Designing a nanobody against a DUF982 domain-containing protein

The target was a DUF982 domain-containing protein from a Neorhizobium species.

Target sequence: MDNPKVATVKVRLPGEGAYRELTSIVDLADALMKEWPFEGSSPARYRARVKCLDAMNGLCGPEDARTAFIAACREAGIDFVSGWSVCLKRRSEF

Starting nanobody, numbered sequentially along the chain: QVQLVESGGGLVQAGASLRLSCAASGSIASAGLGVTGWYRQAPGKQRELVAAIHSGGDEPNYADSVKGRFTISRDRAKNMVYLQMNSLKPEDTAVYYCNFVWYSKSKFEDSWGQGTQVTVSS

Predicted starting complex, target first:
Amino acid sequence: MDNPKVATVKVRLPGEGAYRELTSIVDLADALMKEWPFEGSSPARYRARVKCLDAMNGLCGPEDARTAFIAACREAGIDFVSGWSVCLKRRSEF
Amino acid sequence: QVQLVESGGGLVQAGASLRLSCAASGSIASAGLGVTGWYRQAPGKQRELVAAIHSGGDEPNYADSVKGRFTISRDRAKNMVYLQMNSLKPEDTAVYYCNFVWYSKSKFEDSWGQGTQVTVSS
Repeated sequence: MDNPKVATVKVRLPGEGAYRELTSIVDLADALMKEWPFEGSSPARYRARVKCLDAMNGLCGPEDARTAFIAACREAGIDFVSGWSVCLKRRSEF
Repeated sequence: QVQLVESGGGLVQAGASLRLSCAASGSIASAGLGVTGWYRQAPGKQRELVAAIHSGGDEPNYADSVKGRFTISRDRAKNMVYLQMNSLKPEDTAVYYCNFVWYSKSKFEDSWGQGTQVTVSS
């Protein structure tokens, strides 16, 4: 099976000393299903897991899964950085 | 390993109904959350998604061409997924496959059934 790429999300799970870069559906799924630090069901975690499966099946785009993953991090209070944007501005020379 | 066996295909008249079944066996209990899909392939065409349902039983997905006519459902106790096909058209003629995708051991895995033929005569 292909492993679709996503725009980078950096996360710092409880007990880890540094941010980890997540760049693919498998990376998101590893965090959600194998390494998630909290017990119990949460709506945003469940939805993110579903979106990862959907992306692997071609039922949604990979960025839909990334969006759901970020929502799961917010719900859980997990540290993350997702502010990748390309701002191309012309600068005046000084 | 997960094994899938389709059944319920056959030859029917246009306007009839059929119910396809997908029986799952093997290591399905360890899969946790997965998705079962029905796909079809007509002669000379690419395989296309028909319907999908998650093991959690959430909102099913359908191809536009079958919405309102086909219903996907499951029986958790029997590890069965069904495709109820109503108002069949000659255009629905294809080999129908079930597929299961799940996450295990840091990867996504899939399994496919052998397929069951559905033929709809006009």

None of these binders was made or assayed; every structure and binding effect is a prediction.

1. The first design changed the binder by L33->F/E59->D. In CDR1, L33 had rested against target Y46, R49, V50 and L53; E59 in CDR2 had no lasting contact. Predicted binding was on par with the starting design, which remained the running best. F33 kept target R49 and L53 but exchanged Y46 and V50 for M33, perhaps an even trade.

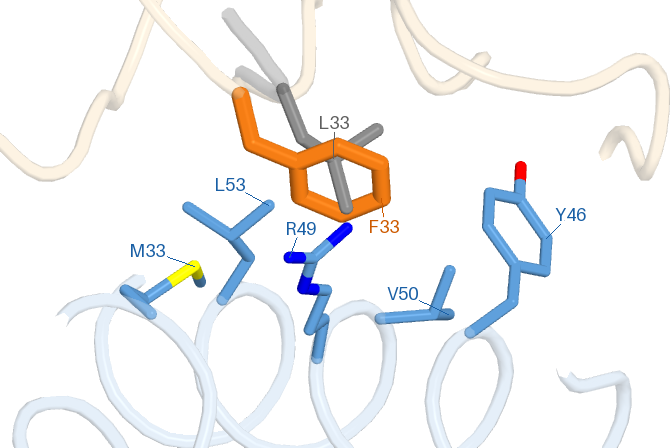
L33->F near target M33, Y46, R49 and L53, with the old side chain gray, the new one orange and target residues blue. Here and below, any dashes link polar atoms that lie close in one sampled model; the text follows the consensus of the predictions, so the two can differ.

2. N61->D/F108->I altered N61 in CDR2, which grazed target L59, and F108 in CDR3, which lay against target I25, V26, A29, C52, L53 and M56. Predicted binding deteriorated sharply versus the running best. No reliable complex emerged, possibly because isoleucine could not fill the ring's broad hydrophobic site.

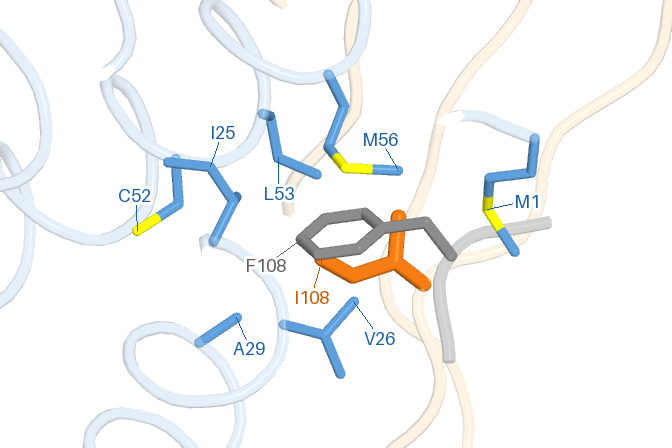
F108->I near target I25, V26, A29, L53 and M56.

3. S106->L/F108->Y replaced the same ring and a CDR3 serine hydrogen-bonded to target K34. This binder was modelled to engage the target far less tightly than the running best. Its placement was uncertain. Leucine cannot make that bond, and tyrosine may have brought a hydroxyl into nonpolar surroundings.

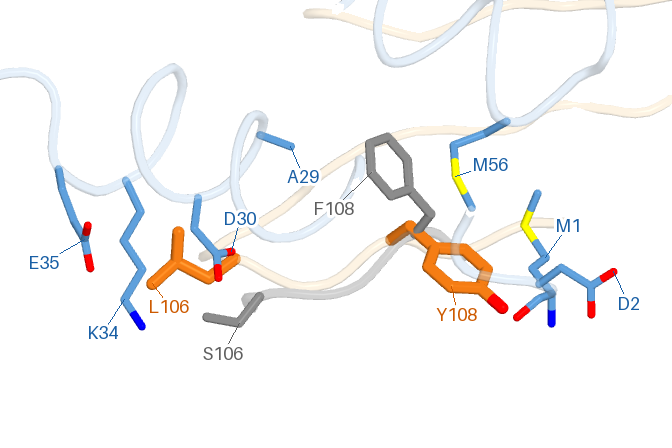
F108->Y/S106->L, laid onto the earlier design's pose, near target A29, D30, K34 and M56.

4. V101->R/S106->E/D110->V changed three CDR3 residues: V101 touched target M1 and N57, S106 bonded to target K34, and D110 touched target M1. The variant greatly underperformed the running best in the prediction. It had no dependable binding mode; a long, charged arginine may have been a poor fit in valine's place.

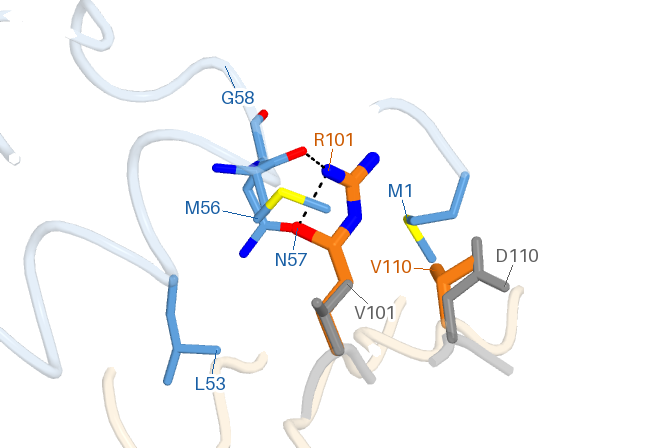
V101->R/D110->V near target M1, M56 and N57.

5. L33->F/G56->E/V101->L revisited binder L33, on target Y46, R49, V50 and L53, and binder V101, on target M1 and N57. G56 in CDR2 only brushed target Y46. The variant was expected to bind more strongly and became the running best. E56 formed a salt bridge with target R49, plus packing and a backbone hydrogen bond with Y46. L101 added target M56, and F33 lay against target A29, M33, R49 and L53. Charge pairing and fuller packing plausibly helped, though no change was isolated.

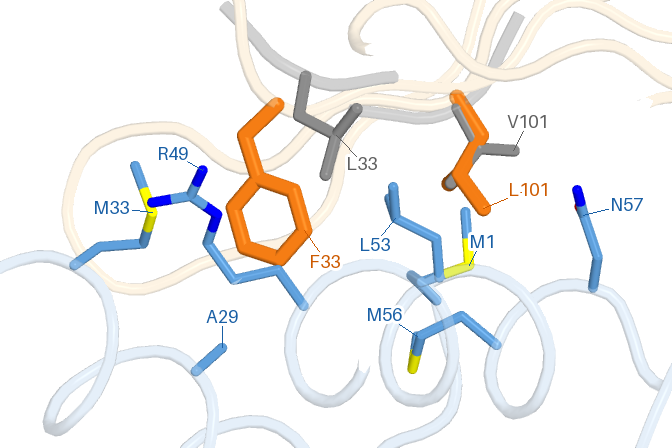
L33->F/V101->L near target M1, M33, R49, L53 and M56.

6. Next came V35->I/Y103->R/S106->K. V35 in CDR1 sat on target L53. Y103 in CDR3 covered target A29 and M33 and hydrogen-bonded to D30, while binder S106 now bonded to target D30 and K34. Computed binding fell far below the running best, and no convincing complex formed. The new positive charges might have paired with target D30, but also risked repulsion from K34.

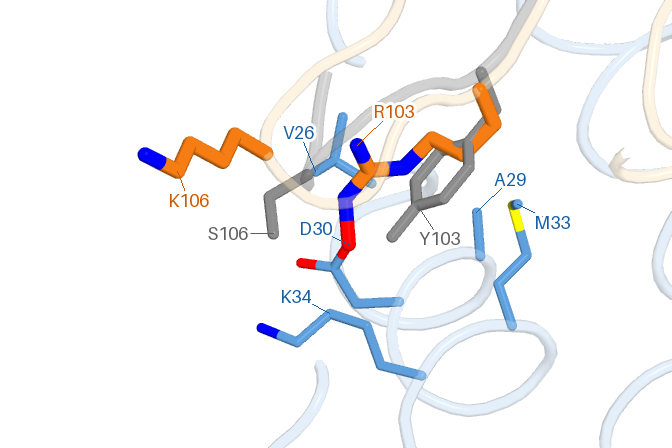
Y103->R/S106->K near target D30, M33 and K34.

7. V35->Y/E59->L/Y103->L replaced the valine on target L53, a glutamate skimming target Y46 and R47, and the tyrosine on target A29, D30 and M33. The binder was predicted to hold the target much less tightly than the running best. With its position unresolved, crowding at binder position 35 and loss of the flat ring at 103 were both possible causes.

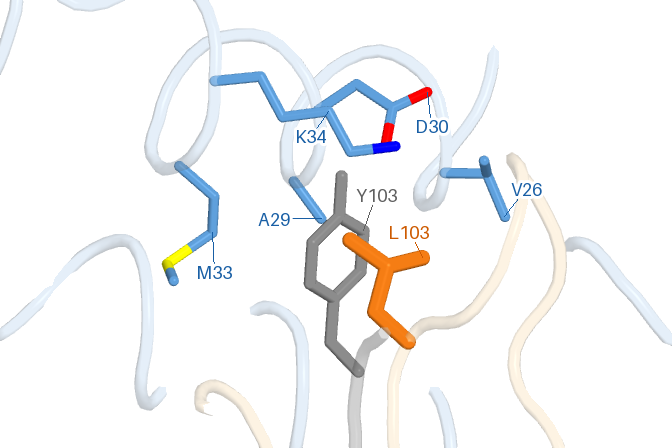
Y103->L near target A29, D30 and M33.

8. In G34->S/L101->Q/Y103->Q, the CDR1 glycine had scarcely reached target L53. L101 had touched target M1, M56 and N57, and Y103 target A29, D30 and M33. In the model, this design badly underperformed the running best. It found no reliable pose, perhaps because polar glutamines were poor partners for the target's methionines.

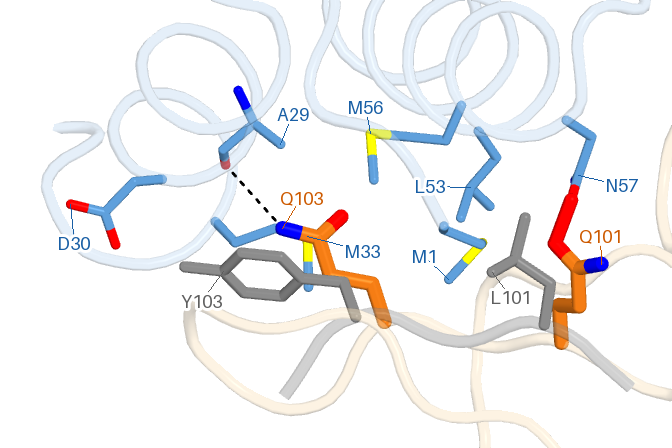
Y103->Q/L101->Q near target M1, A29, M33 and M56.

9. F33->N/Y103->F/S106->T changed the ring on target A29, M33, R49 and L53, along with both binder residues hydrogen-bonded to target D30. Much weaker binding than the running best was predicted. The complex was poorly defined. Small, polar asparagine probably gave up useful packing, although the other changes could have contributed.

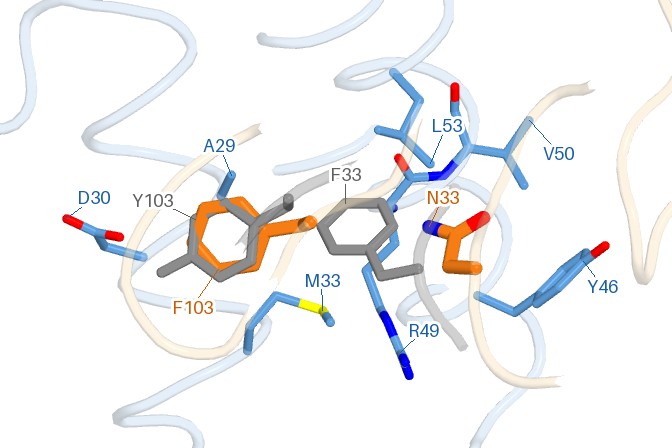
Y103->F/F33->N near target A29, D30, M33, R49 and L53.

10. G34->A/E59->D involved two marginal contacts, binder G34 with target L53 and binder E59 with target Y46 and R47. Predicted binding improved, and both changes entered the running best. A34 still only grazed target L53, and D59 had no steady partner, so the contacts did not explain the gain. Alanine may have stiffened CDR1.

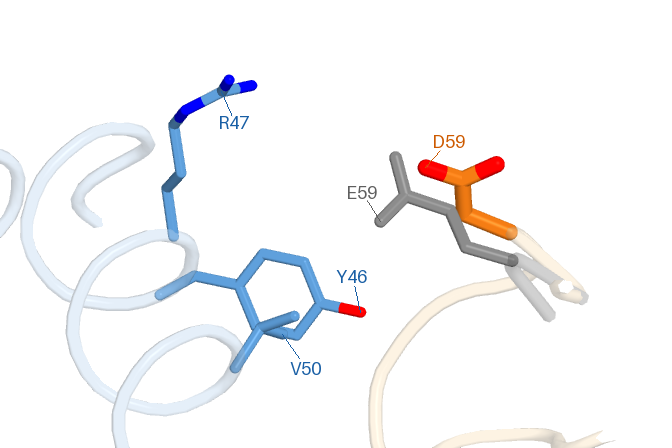
E59->D near target Y46, R47 and V50.

11. V35->L/N99->R enlarged the valine on target L53 and a CDR3 asparagine that just reached target N57. The binder was computed to engage far less tightly than the running best. L35 added packing on target N57 and R99 hydrogen-bonded to it, but binder F33 lost target A29 and binder L101 lost target L53. The extra bulk may have displaced more valuable hydrophobic contacts.

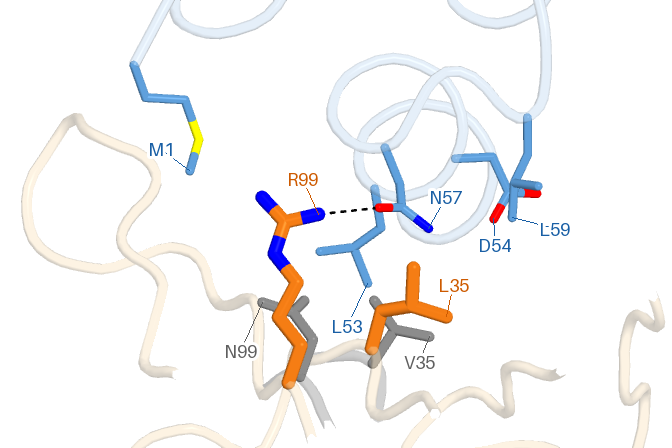
V35->L/N99->R near target L53, D54 and N57.

12. Y103->F/F108->I removed the hydroxyl bonded to target D30 and the ring on target I25, V26, A29, L53 and M56. This design fell far short of the running best in predicted binding, with no trustworthy pose. As in design 2, losing binder F108 was a likely cause, though again it did not change alone.

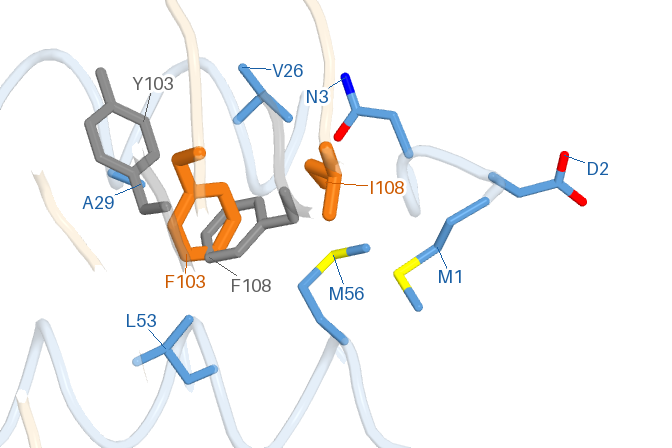
F108->I/Y103->F near target V26, A29, L53 and M56.

13. A34->V/Y103->R changed the alanine at the edge of target L53 and the tyrosine on target A29, D30 and M33. The variant was expected to show much weaker binding than the running best. It could not be placed with confidence. Arginine may have been no substitute for a ring on target M33, or valine may have strained CDR1.

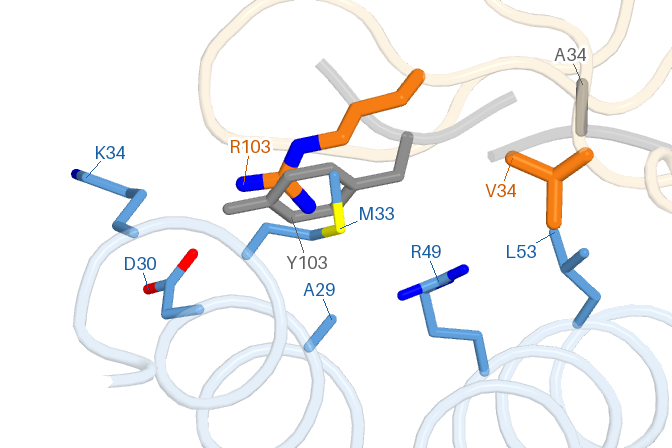
Y103->R/A34->V, laid onto the earlier design's pose, near target D30, M33, K34 and L53.

14. F33->Y/E56->G/S106->T altered the ring on target A29, M33, R49 and L53, the glutamate on target Y46 and R49, and the serine on target D30 and K34. Modelled binding dropped steeply versus the running best, leaving no clear pose. Glycine could not form the salt bridge, but the starting design had docked without it, so the added hydroxyl or methyl probably mattered too.

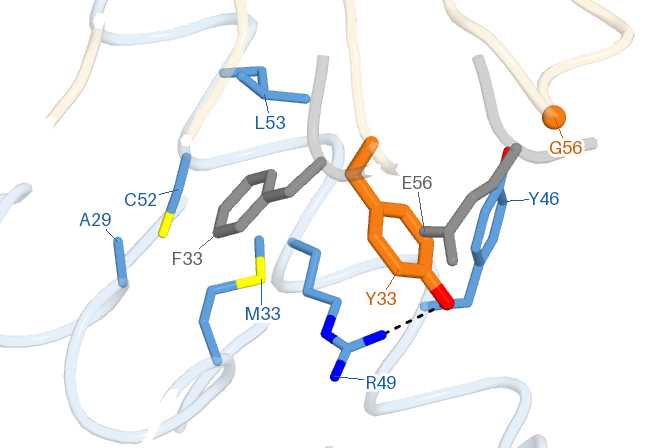
F33->Y/E56->G near target M33, Y46, R49 and L53.

15. F33->L/L101->R/S106->F replaced that same ring, the leucine on target M1, L53, M56 and N57, and the serine on target D30 and K34. The binder was predicted to grip far less tightly than the running best, and its docking was uncertain. Leucine had been tolerated at binder position 33 originally, which pointed toward the charge at 101 or the bulk at 106.

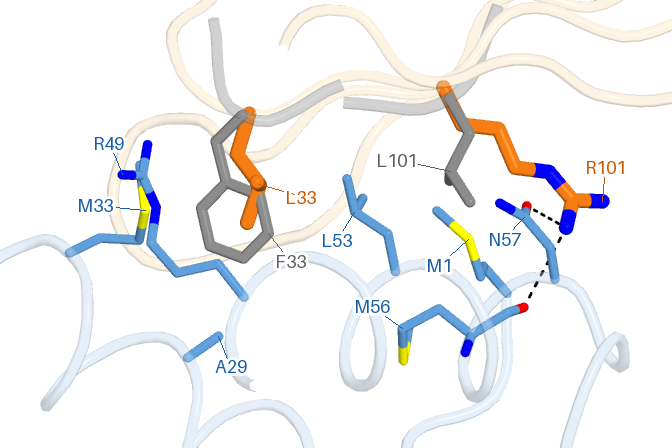
F33->L/L101->R near target M1, M33, L53 and M56.

16. V35->L/Y103->N/S106->E changed the binder's contact with target L53, its ring on target A29 and M33, and its hydrogen bonds to target D30 and K34. By prediction, it greatly underperformed the running best. No dependable complex appeared. Asparagine offered little hydrophobic surface, and glutamate may have been repelled by target D30.

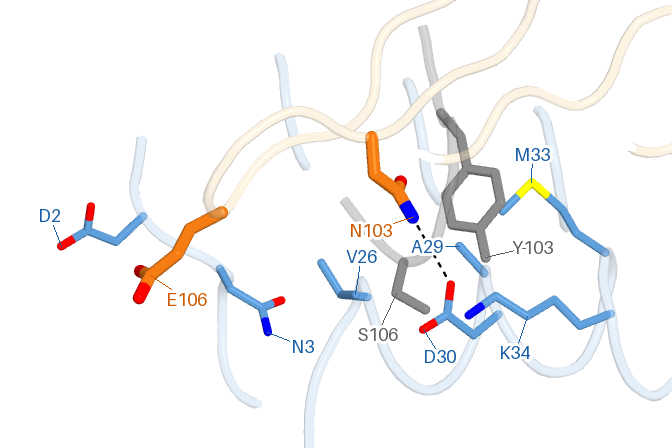
Y103->N/S106->E near target A29, D30, M33 and K34.

17. Y103->A/S106->A trimmed the two side chains that together touched target A29, D30, M33 and K34. Predicted binding was much weaker than for the running best, with no settled pose. Alanines were unlikely to clash, so the loss suggested that at least one of the original side chains supported the interface.

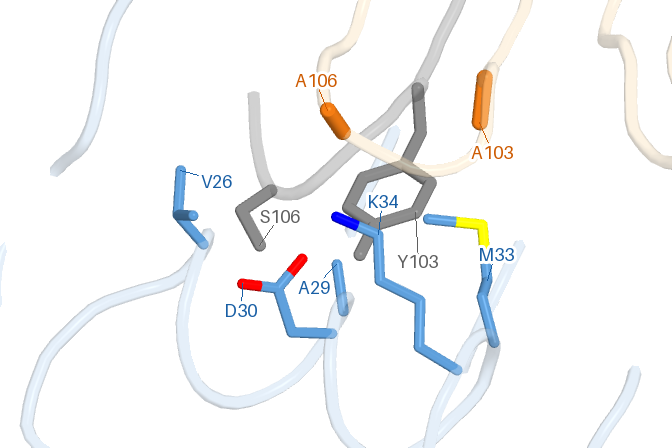
Y103->A/S106->A near target A29, D30, M33 and K34.

18. H54->Y/Y103->F changed a CDR2 histidine that lay on target V50 and L53 and hydrogen-bonded to D54, and the tyrosine on target A29, D30 and M33. Computed binding improved, making this the running best. Binder Y54 kept the histidine's contacts and added packing on target D54. F103 still covered its three partners without the hydrogen bond, although a few contacts elsewhere lapsed, including binder S106 with target K34. The larger ring at 54 may have helped. At 103 the hydroxyl appeared dispensable, suggesting that the accompanying changes had hurt designs 9 and 12.

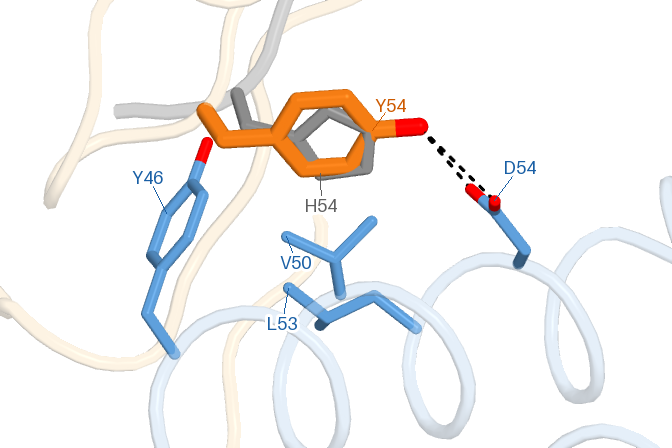
H54->Y near target V50, L53 and D54.

19. V35->S/E109->K replaced the valine on target L53 and a CDR3 glutamate that brushed target M1. The binder was modelled to engage about as tightly as the running best, and the changes were not kept. S35 retained target L53 and hydrogen-bonded to N57, while K109 stayed peripheral. Binder Y39 and N61 gained hydrogen bonds to target N57 and D54, respectively, but such bonds may only have replaced those made with water.

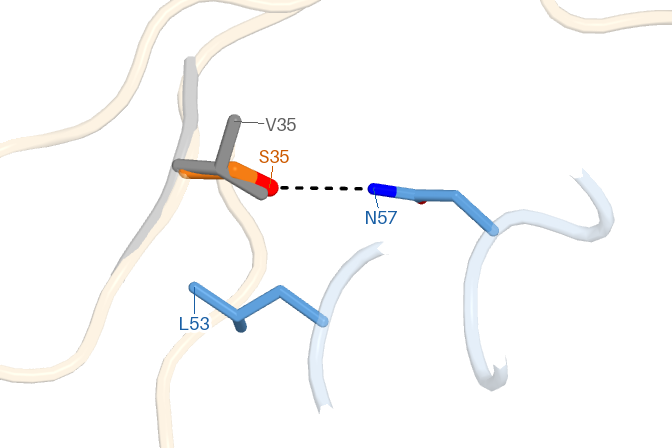
V35->S near target L53 and N57.

The best overall was design 18, which carried L33->F/G34->A/H54->Y/G56->E/E59->D/V101->L/Y103->F. It had a confidently modelled interface and was predicted to bind far better than the start.

Final sequence: QVQLVESGGGLVQAGASLRLSCAASGSIASAGFAVTGWYRQAPGKQRELVAAIYSEGDDPNYADSVKGRFTISRDRAKNMVYLQMNSLKPEDTAVYYCNFLWFSKSKFEDSWGQGTQVTVSS

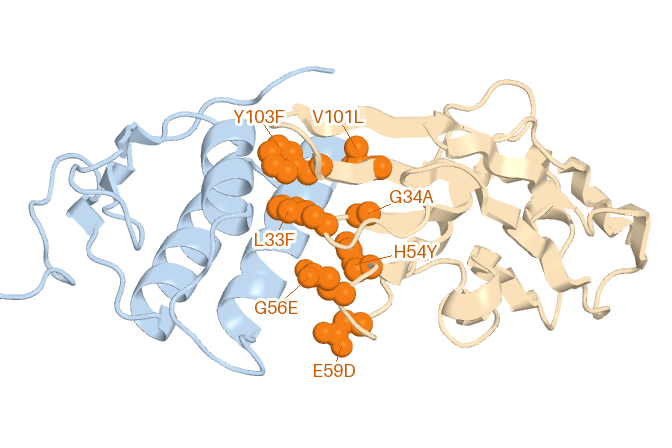
The final complex, with the target pale blue, the binder pale orange and side chains that differ from the start as orange spheres.

The predictions favored hydrophobic coverage of the target's helices, especially around A29 and L53. On the binder, that meant phenylalanine at 108 against target I25, V26, A29, L53 and M56, phenylalanine at 33 against target M33, R49 and L53, an aromatic ring at 103 over target A29 and M33, and leucine at 101 between target M1 and L53. Around these, they favored tyrosine at 54 bonding to target D54, glutamate at 56 pairing with target R49, and serine at 106 bonding to target D30. Binder L49 and D110 covered the edges at target L59 and M1.

The predictions disfavored designs that replaced binder F108 or S106, lost the ring at 103, put a polar or charged residue at 101, or went larger than alanine at 34 or valine at 35. Every design combined changes, so these preferences remained inferences rather than isolated effects.